Interviewer: What chemical problem does this site pose for a binder?

Designer: It is mixed ground. The target, the alkyl hydroperoxide reductase AhpD from Alteromonas (perhaps one domain of it), offers greasy and aromatic side chains such as Y11, F53, M57 and W136. Close by sit charged ones: D31, R42, E61, K64 and D65. A binder has to cover the first group without leaving the second poorly matched. Everything said here about structure or binding comes out of computation; none of it has been measured at the bench.

Interviewer: Here are the two sequences.
Target: MTNALTPNYLYQHYPNIPTSLTSLVSEHTSDALPSKLIHLVRLLASQINNCEFCQNMHIQEALKDGDTLQRIDALPTWKSCLLFTEQEKQALLWTKTLTLLHENNNIADEYKDTLEAFGEQRFMALTTVILQINSWNRIAKGLGF
Starting binder, 76 residues: GIEELVKEIKEFFRELRKNPKLTNDEILDRVWDEAVERYYEWLKENPGKKLKPDETGHGFMLKVFKEVLEELKKDN

Co-folded model of the target and the binder:
Amino acid sequence: MTNALTPNYLYQHYPNIPTSLTSLVSEHTSDALPSKLIHLVRLLASQINNCEFCQNMHIQEALKDGDTLQRIDALPTWKSCLLFTEQEKQALLWTKTLTLLHENNNIADEYKDTLEAFGEQRFMALTTVILQINSWNRIAKGLGF
Amino acid sequence: GIEELVKEIKEFFRELRKNPKLTNDEILDRVWDEAVERYYEWLKENPGKKLKPDETGHGFMLKVFKEVLEELKKDN
């Protein structure tokens, strides 16, 4: 039954999964990036992966942190949207690239551009956030949360 | 703060445990739903503050369930 796939079942019987994923982005890592950017990255990845549970969560967190409904509504079309800064667009591009690896166009260029835009520490923080959210998307979507 | 929210959810958990017709799994399922609902209410009440790791959705739920499951084990 669906009870074997509930969030409670995951946390009760497989606690290593949520524990490890939560710890993957430490406070030091999250402090390296603007919090609004982190919410946008997590929301975009969740949209690309069609994870409704994760989308709802990250919309609410973005609003809590002072982002606007206009920016949130525009996120799926971020490339052409003037509401996002060039640095935000670079992070969102990297988010798309790592989420859709099979669409492997210009990864080397995007790696170089993203690294230049953020520097090594913030680039690795961004990459870590992307890895974490993609794993959560897979759990929530794949297990039917 | 988030610590007060966790305390409120633990009190909700303890009230559910007084019902002998509820299994532990049924209690934990209700705790999950209540925790999610109260977390979203807490977010709305505290606009504009940066979320710490244990104040993110998954970090908060991990904190709640770690404490609730520890309390459940102590009743053996």

Interviewer: How does the starting binder sit on the target?

Designer: Mostly through two helices and the loop between them. In helix 2, W32 lies against the target's P7, Y11 and F53, while Y40 and L43 cover M57, Q60, E61 and K64. The loop reaches the charged patch, and helix 3 places L62 and F65 over Y11. This is the first template, and each step is compared with the running one.

Interviewer: Step 1 makes two changes, K50→Y in the loop and L69→T in helix 3. What do the old residues do?

Designer: K50 forms a salt bridge with the target's D31 and rests against S35; L69 sits against Q12. Together, the changes are predicted to diminish binding, so the template stays. The model gives no trustworthy placement for either new side chain. One plausible reason is that tyrosine has no positive charge to pair with D31, but the two changes aren't separated.

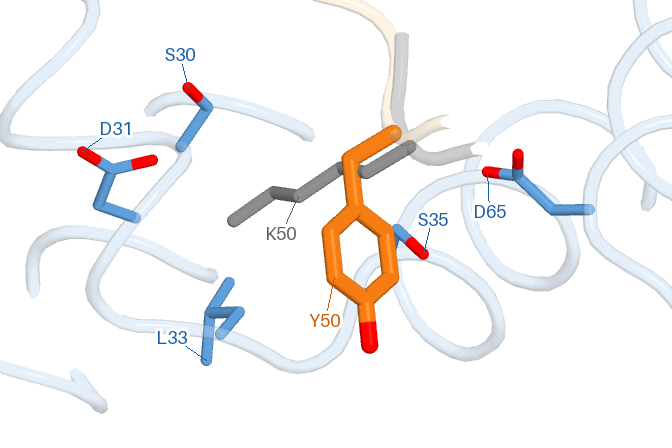
Close-up of K50→Y near the target's S30, D31, L33, S35 and D65, with the old side chain gray, the new one orange and the target's residues blue. In every panel, a dashed line is a polar contact in that particular model; some don't hold up in repeat predictions, and the text doesn't count them.

Interviewer: Step 2 pairs L28→A with Y40→F, both in helix 2. What is at stake?

Designer: L28 touches the target's N8, and Y40 covers M57 and Q60. The pair is predicted to leave binding about unchanged, and the template is kept. A28 still meets N8, and F40 keeps its partners and adds N56. Around them, D29 loses its hydrogen bond to N8, and the backbone bonds to K64 shift from N46 and K49 to W42 and E45. Phenylalanine keeps tyrosine's aromatic ring, which may be why so little is lost there.

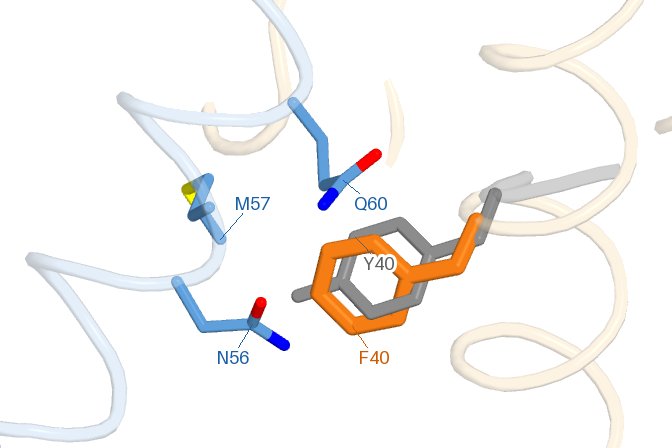
Close-up of Y40→F beside the target's N56, M57 and Q60.

Interviewer: Step 3 is D29→F with Y39→K, again in helix 2. Which contacts are involved?

Designer: Two hydrogen bonds: D29 to the target's N8, and Y39 to E61. Binding is predicted to diminish with this pair, and the template doesn't move. Neither new residue has a pose worth reading. Phenylalanine's side chain cannot hydrogen-bond to N8, which may be part of the cost. Lysine's charge would seem to suit E61, so the contacts don't say what Y39→K contributes.

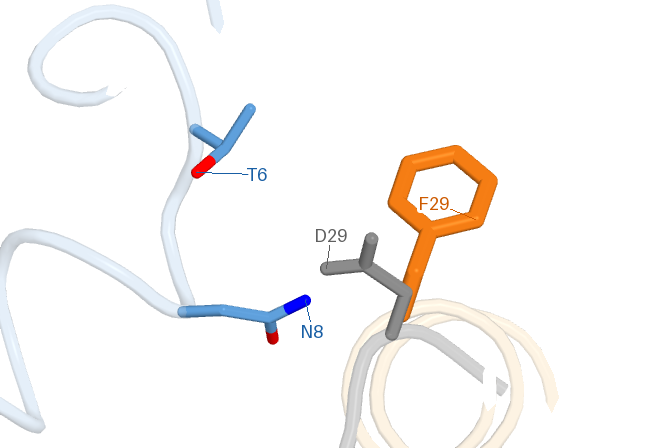
Close-up of D29→F facing the target's T6 and N8.

Interviewer: Step 4 swaps W32→M and L43→W. Where do those two sit?

Designer: Both are in helix 2. W32 covers the target's P7, Y11 and F53; L43 lies across Q60, E61 and K64. The double change is predicted to diminish binding, and the template carries on as it was. No reliable new contacts emerge. Methionine is greasy but not aromatic, so it may be a weaker partner for Y11 and F53. Whether W43 also hurts can't be told from this step.

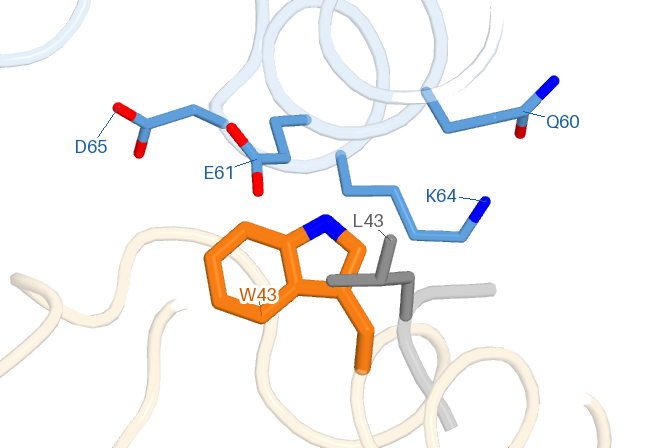
Close-up of L43→W among the target's Q60, E61, K64 and D65.

Interviewer: Step 5 returns to position 43 with L43→Q, alongside L28→K.

Designer: L43 is still the greasy cover over the target's Q60, E61 and K64, and L28 still touches N8. Again the prediction is for diminished binding, with the template retained. The model settles neither side chain. Both changes replace a greasy residue with a polar or charged one, a likely loss of favorable contact, though the blame can't be divided.

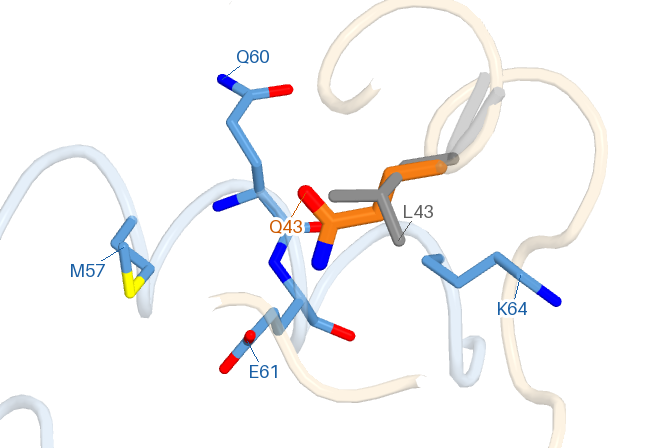
Close-up of L43→Q, laid onto the earlier design's pose, with the target's M57, Q60, E61 and K64.

Interviewer: In step 6, W32→V is joined by F65→I in helix 3. What do they share?

Designer: The target's Y11. W32 touches it along with P7 and F53, and F65 touches it from the other helix. Modelled binding is predicted to diminish, so the template remains. There is no dependable pose for V32 or I65. Valine is small and has no ring to set against Y11 and F53, which may explain some of the loss; the share due to I65 is unknown.

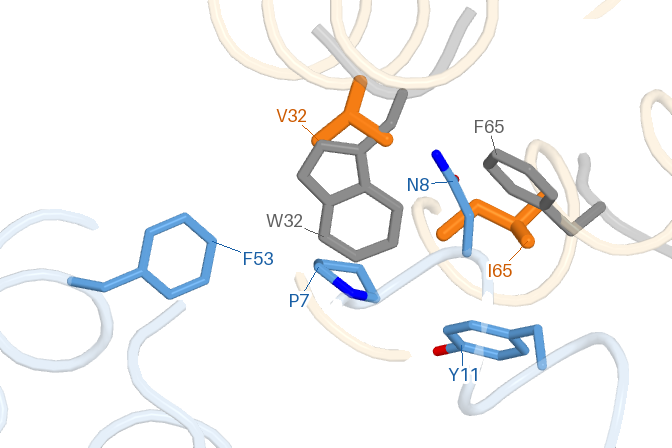
Close-up of W32→V and F65→I around the target's P7, N8, Y11 and F53.

Interviewer: Step 7 is a single change, L69→F. What does L69 offer in the template?

Designer: Only contact with the target's Q12, near the far end of helix 3. The larger ring is predicted to make next to no difference to binding, and the template keeps its leucine. F69 touches Y11 as well as Q12. L28's backbone gains a hydrogen bond to N8, and Y40's side chain gains one to the backbone of M57. Since leucine and phenylalanine are both greasy, the position may simply tolerate either.

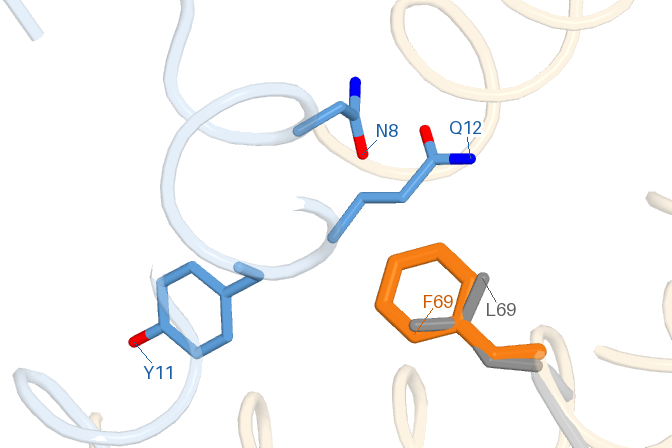
Close-up of L69→F near the target's N8, Y11 and Q12.

Interviewer: Step 8 changes H58→M, alone, at the start of helix 3. What does the histidine touch?

Designer: The target's M57 and W136. Methionine here is predicted to boost binding, and M58 enters the template. It rests against Q132 and W136. Elsewhere V36 reaches F53, and Y40's side chain hydrogen-bonds to the backbone of M57. The likely reason is that methionine, greasier than histidine, is better company for W136. With only one change made, the gain belongs to it.

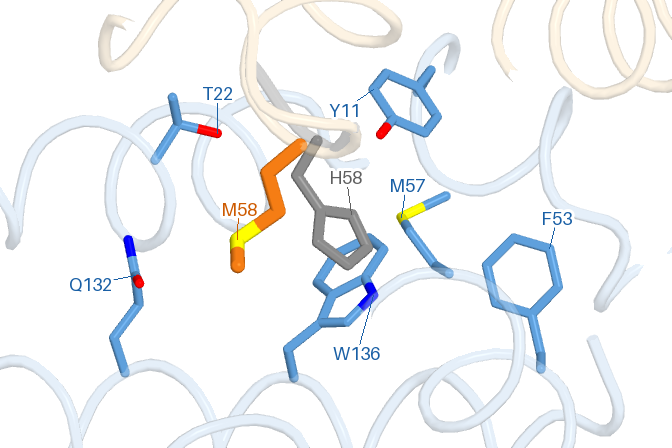
Close-up of H58→M with the target's Y11, T22, F53, M57, Q132 and W136.

Interviewer: On that new template, step 9 tries Y40→W and F65→L.

Designer: Y40 now holds the backbone of M57 by a hydrogen bond and covers M57 and Q60, while F65 touches the target's N8 and Y11. The pair is predicted to diminish binding strongly, and it is dropped. Neither residue gets a clear placement. Tryptophan is bulkier than tyrosine and may not fit the space beside M57, but L65 could share the fault.

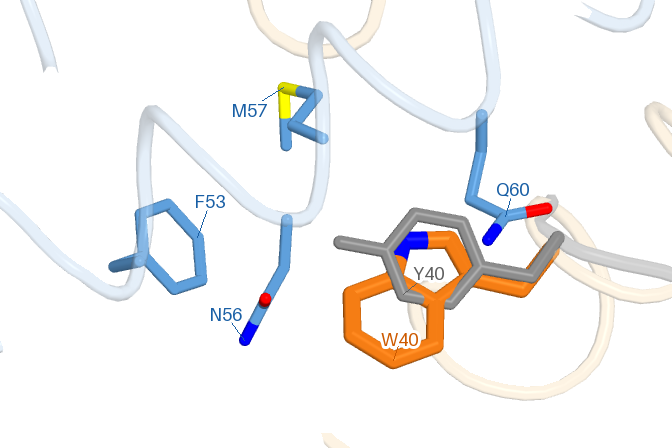
Close-up of Y40→W against the target's F53, N56, M57 and Q60.

Interviewer: Step 10 tests W32→L by itself. Has that tryptophan's surroundings changed?

Designer: Slightly: in this template it touches F145 as well as the target's P7, Y11 and F53. Leucine is predicted to diminish binding, so W32 stays. This time the contacts can be read: L32 keeps P7 and loses the three aromatic partners. That fits the idea that an aromatic side chain suits this spot better than a smaller greasy one.

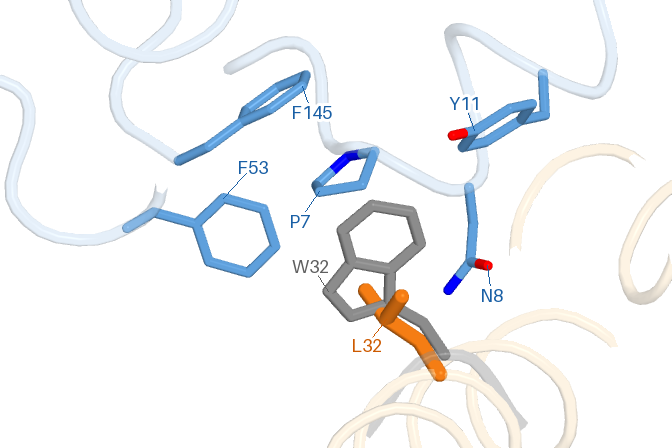
Close-up of W32→L near the target's P7, N8, Y11, F53 and F145.

Interviewer: Step 11 is another lone change, L51→R in the loop. What is L51 near?

Designer: It lies against the target's E61 and K64, one negative and one positive. A strong drop in binding is predicted to follow, and the leucine is kept. The model offers no firm pose for R51. Arginine could attract E61 but would be repelled by K64, and that repulsion may be what counts.

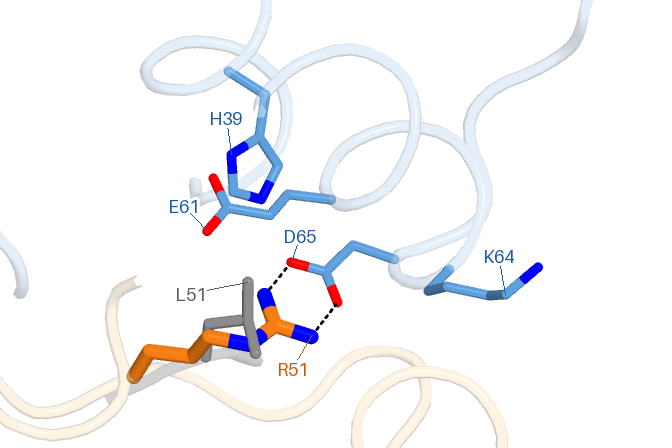
Close-up of L51→R by the target's H39, E61, K64 and D65.

Interviewer: Step 12 pairs Y40→K with L43→Y. Both positions have come up before.

Designer: They have: Y40 covers the target's M57 and Q60 and bonds to M57's backbone, and L43 covers Q60, E61 and K64. Binding is predicted to diminish strongly with both replaced, and the template holds. No new contacts can be trusted. Lysine puts a charge where an aromatic ring met M57, a probable cost. How much Y43 adds to it stays open.

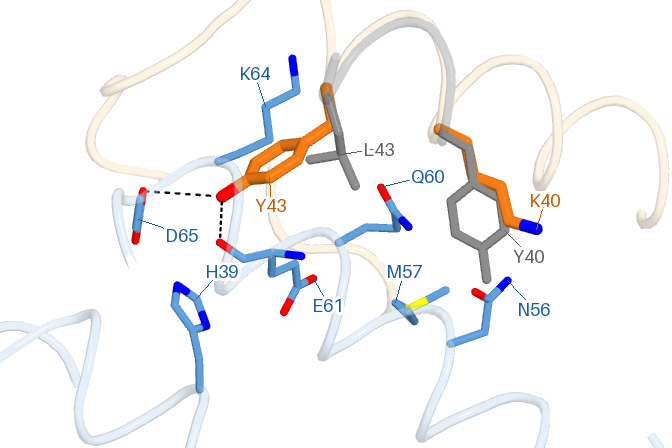
Close-up of L43→Y and Y40→K with the target's H39, N56, M57, Q60, E61, K64 and D65.

Interviewer: Step 13 combines D29→E in helix 2 with L62→Q in helix 3. What do these residues hold?

Designer: D29 hydrogen-bonds to the target's N8, and L62 sits among Y11, P18, T19 and T22. The two changes are predicted to diminish binding, and neither is carried forward. E29 has only a faint contact with N8, despite keeping the negative charge. Q62 holds on to Y11 and T19 but lets go of P18 and T22. A polar side chain probably suits that greasy pocket less well, yet the pair leaves the shares unresolved.

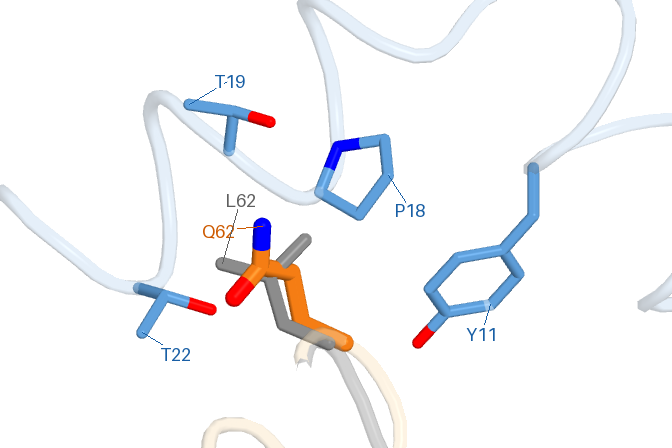
Close-up of L62→Q among the target's Y11, P18, T19 and T22.

Interviewer: Step 14 is D25→E with L69→K. What is there to lose?

Designer: D25 makes only light contact with the target's N8 and Q12; L69 rests against Y11 and Q12. This pair, too, is predicted to diminish binding, and the template is unaltered. K69's side chain gains a hydrogen bond to the backbone of Q12 but gives up its cover of Y11, which M61 now touches. E25 grazes N8, Y9 and H13. Trading greasy contact for a charged group may be a poor exchange here.

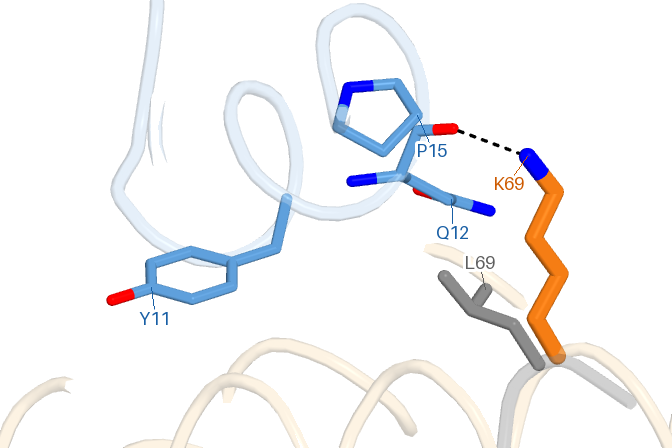
Close-up of L69→K near the target's Y11, Q12 and P15.

Interviewer: Step 15 makes one small change, L28→V.

Designer: L28 touches the target's N8. Small as it looks, the change is predicted to diminish binding strongly, so leucine remains. V28 has no settled pose. The contacts don't explain the size of this drop, especially as the smaller alanine is tolerated in step 2, in an earlier template and beside another change.

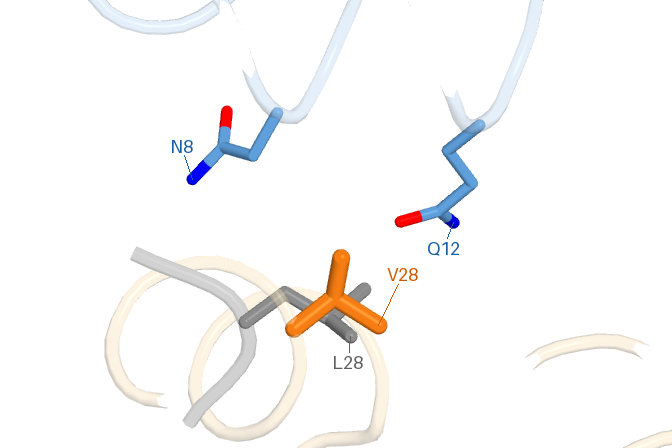
Close-up of L28→V facing the target's N8 and Q12.

Interviewer: Step 16 changes two greasy residues of helix 3 for other greasy ones, F65→M and L69→I.

Designer: F65 touches the target's N8 and Y11, and L69 touches Y11 and Q12. Together they are predicted to boost binding, and both join the template. M65 and I69 keep exactly the same partners. What moves is M58, which now reaches F53, M57 and F145. Some loop contacts go: N46's backbone bond to K64, K50's touch on S35 and L51's on E61. The extra greasy contact at M58 may account for the gain, but neither change can be credited alone.

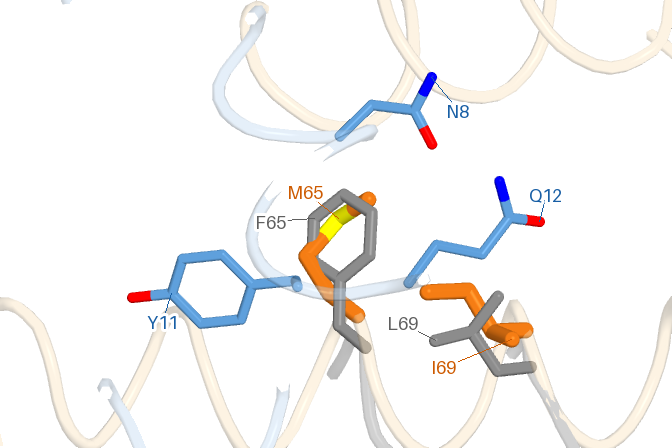
Close-up of L69→I and F65→M by the target's N8, Y11 and Q12.

Interviewer: Step 17 takes W32→Y together with T56→E in the loop. What do the old residues touch?

Designer: W32 covers the target's P7, Y11, F53 and F145, and T56 only grazes R42 and E61. This pair is predicted to boost binding, and the template takes both. Y32 keeps P7 and Y11 but loses F53 and F145, which M58 also leaves. E56 forms a salt bridge with R42 and lies against E61, although E61 and D65 bring like charge close. K52 now touches E27. The new salt bridge is a likely source of the gain, though nothing isolates it from Y32.

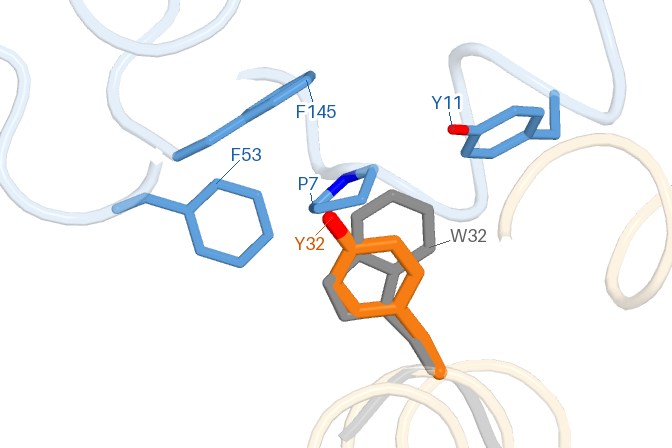
Close-up of W32→Y near the target's P7, Y11, F53 and F145.

Interviewer: Which design is the overall best, then?

Designer: This one, with Y32, E56, M58, M65 and I69. It is predicted to boost binding strongly relative to the start, and its modelled interface is confident.
Final binder: GIEELVKEIKEFFRELRKNPKLTNDEILDRVYDEAVERYYEWLKENPGKKLKPDEEGMGFMLKVMKEVIEELKKDN

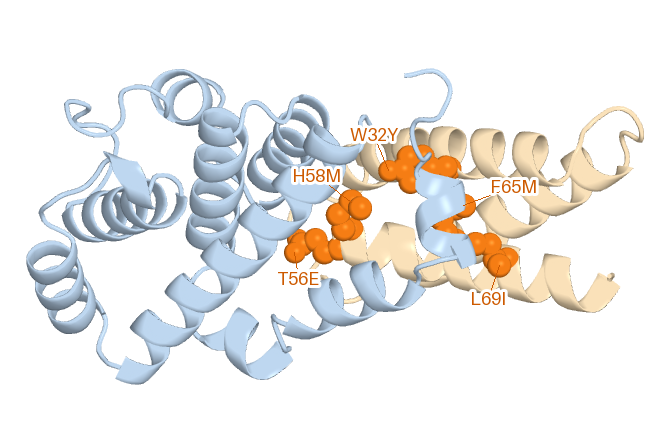
The whole final complex, target pale blue and binder pale orange, with the side chains that differ from the start shown as orange spheres.

Interviewer: What does this target want from a binder?

Designer: The predictions favor a greasy, partly aromatic core with well-placed charges at its edge. Position 32 faces P7 and Y11 and seems to need an aromatic side chain: leucine alone costs binding, methionine and valine appear only in losing pairs, and tyrosine arrives in a winning one. Position 40, over M57 and Q60, accepts tyrosine or phenylalanine; tryptophan and lysine both sit in pairs with strong losses.

In helix 3, methionine at 58 is the clearest gain, beside W136. Position 62 favors leucine, with glutamine doubtful. Position 65 does well with phenylalanine or methionine, while isoleucine and leucine come only in losing pairs. Position 69 wants something greasy: leucine, phenylalanine or isoleucine, rather than threonine or lysine.

Around K64, leucine is the favored choice at 43, and at 51 arginine is one to avoid. Leucine is also the safer choice at 28, for reasons the contacts leave unclear. At the polar edge, aspartate at 29 suits N8, lysine at 50 pairs with D31, and glutamate at 56 pairs with R42, though that last benefit is never tested apart from Y32. The general habit to avoid is putting polar or charged groups where the target offers greasy surface.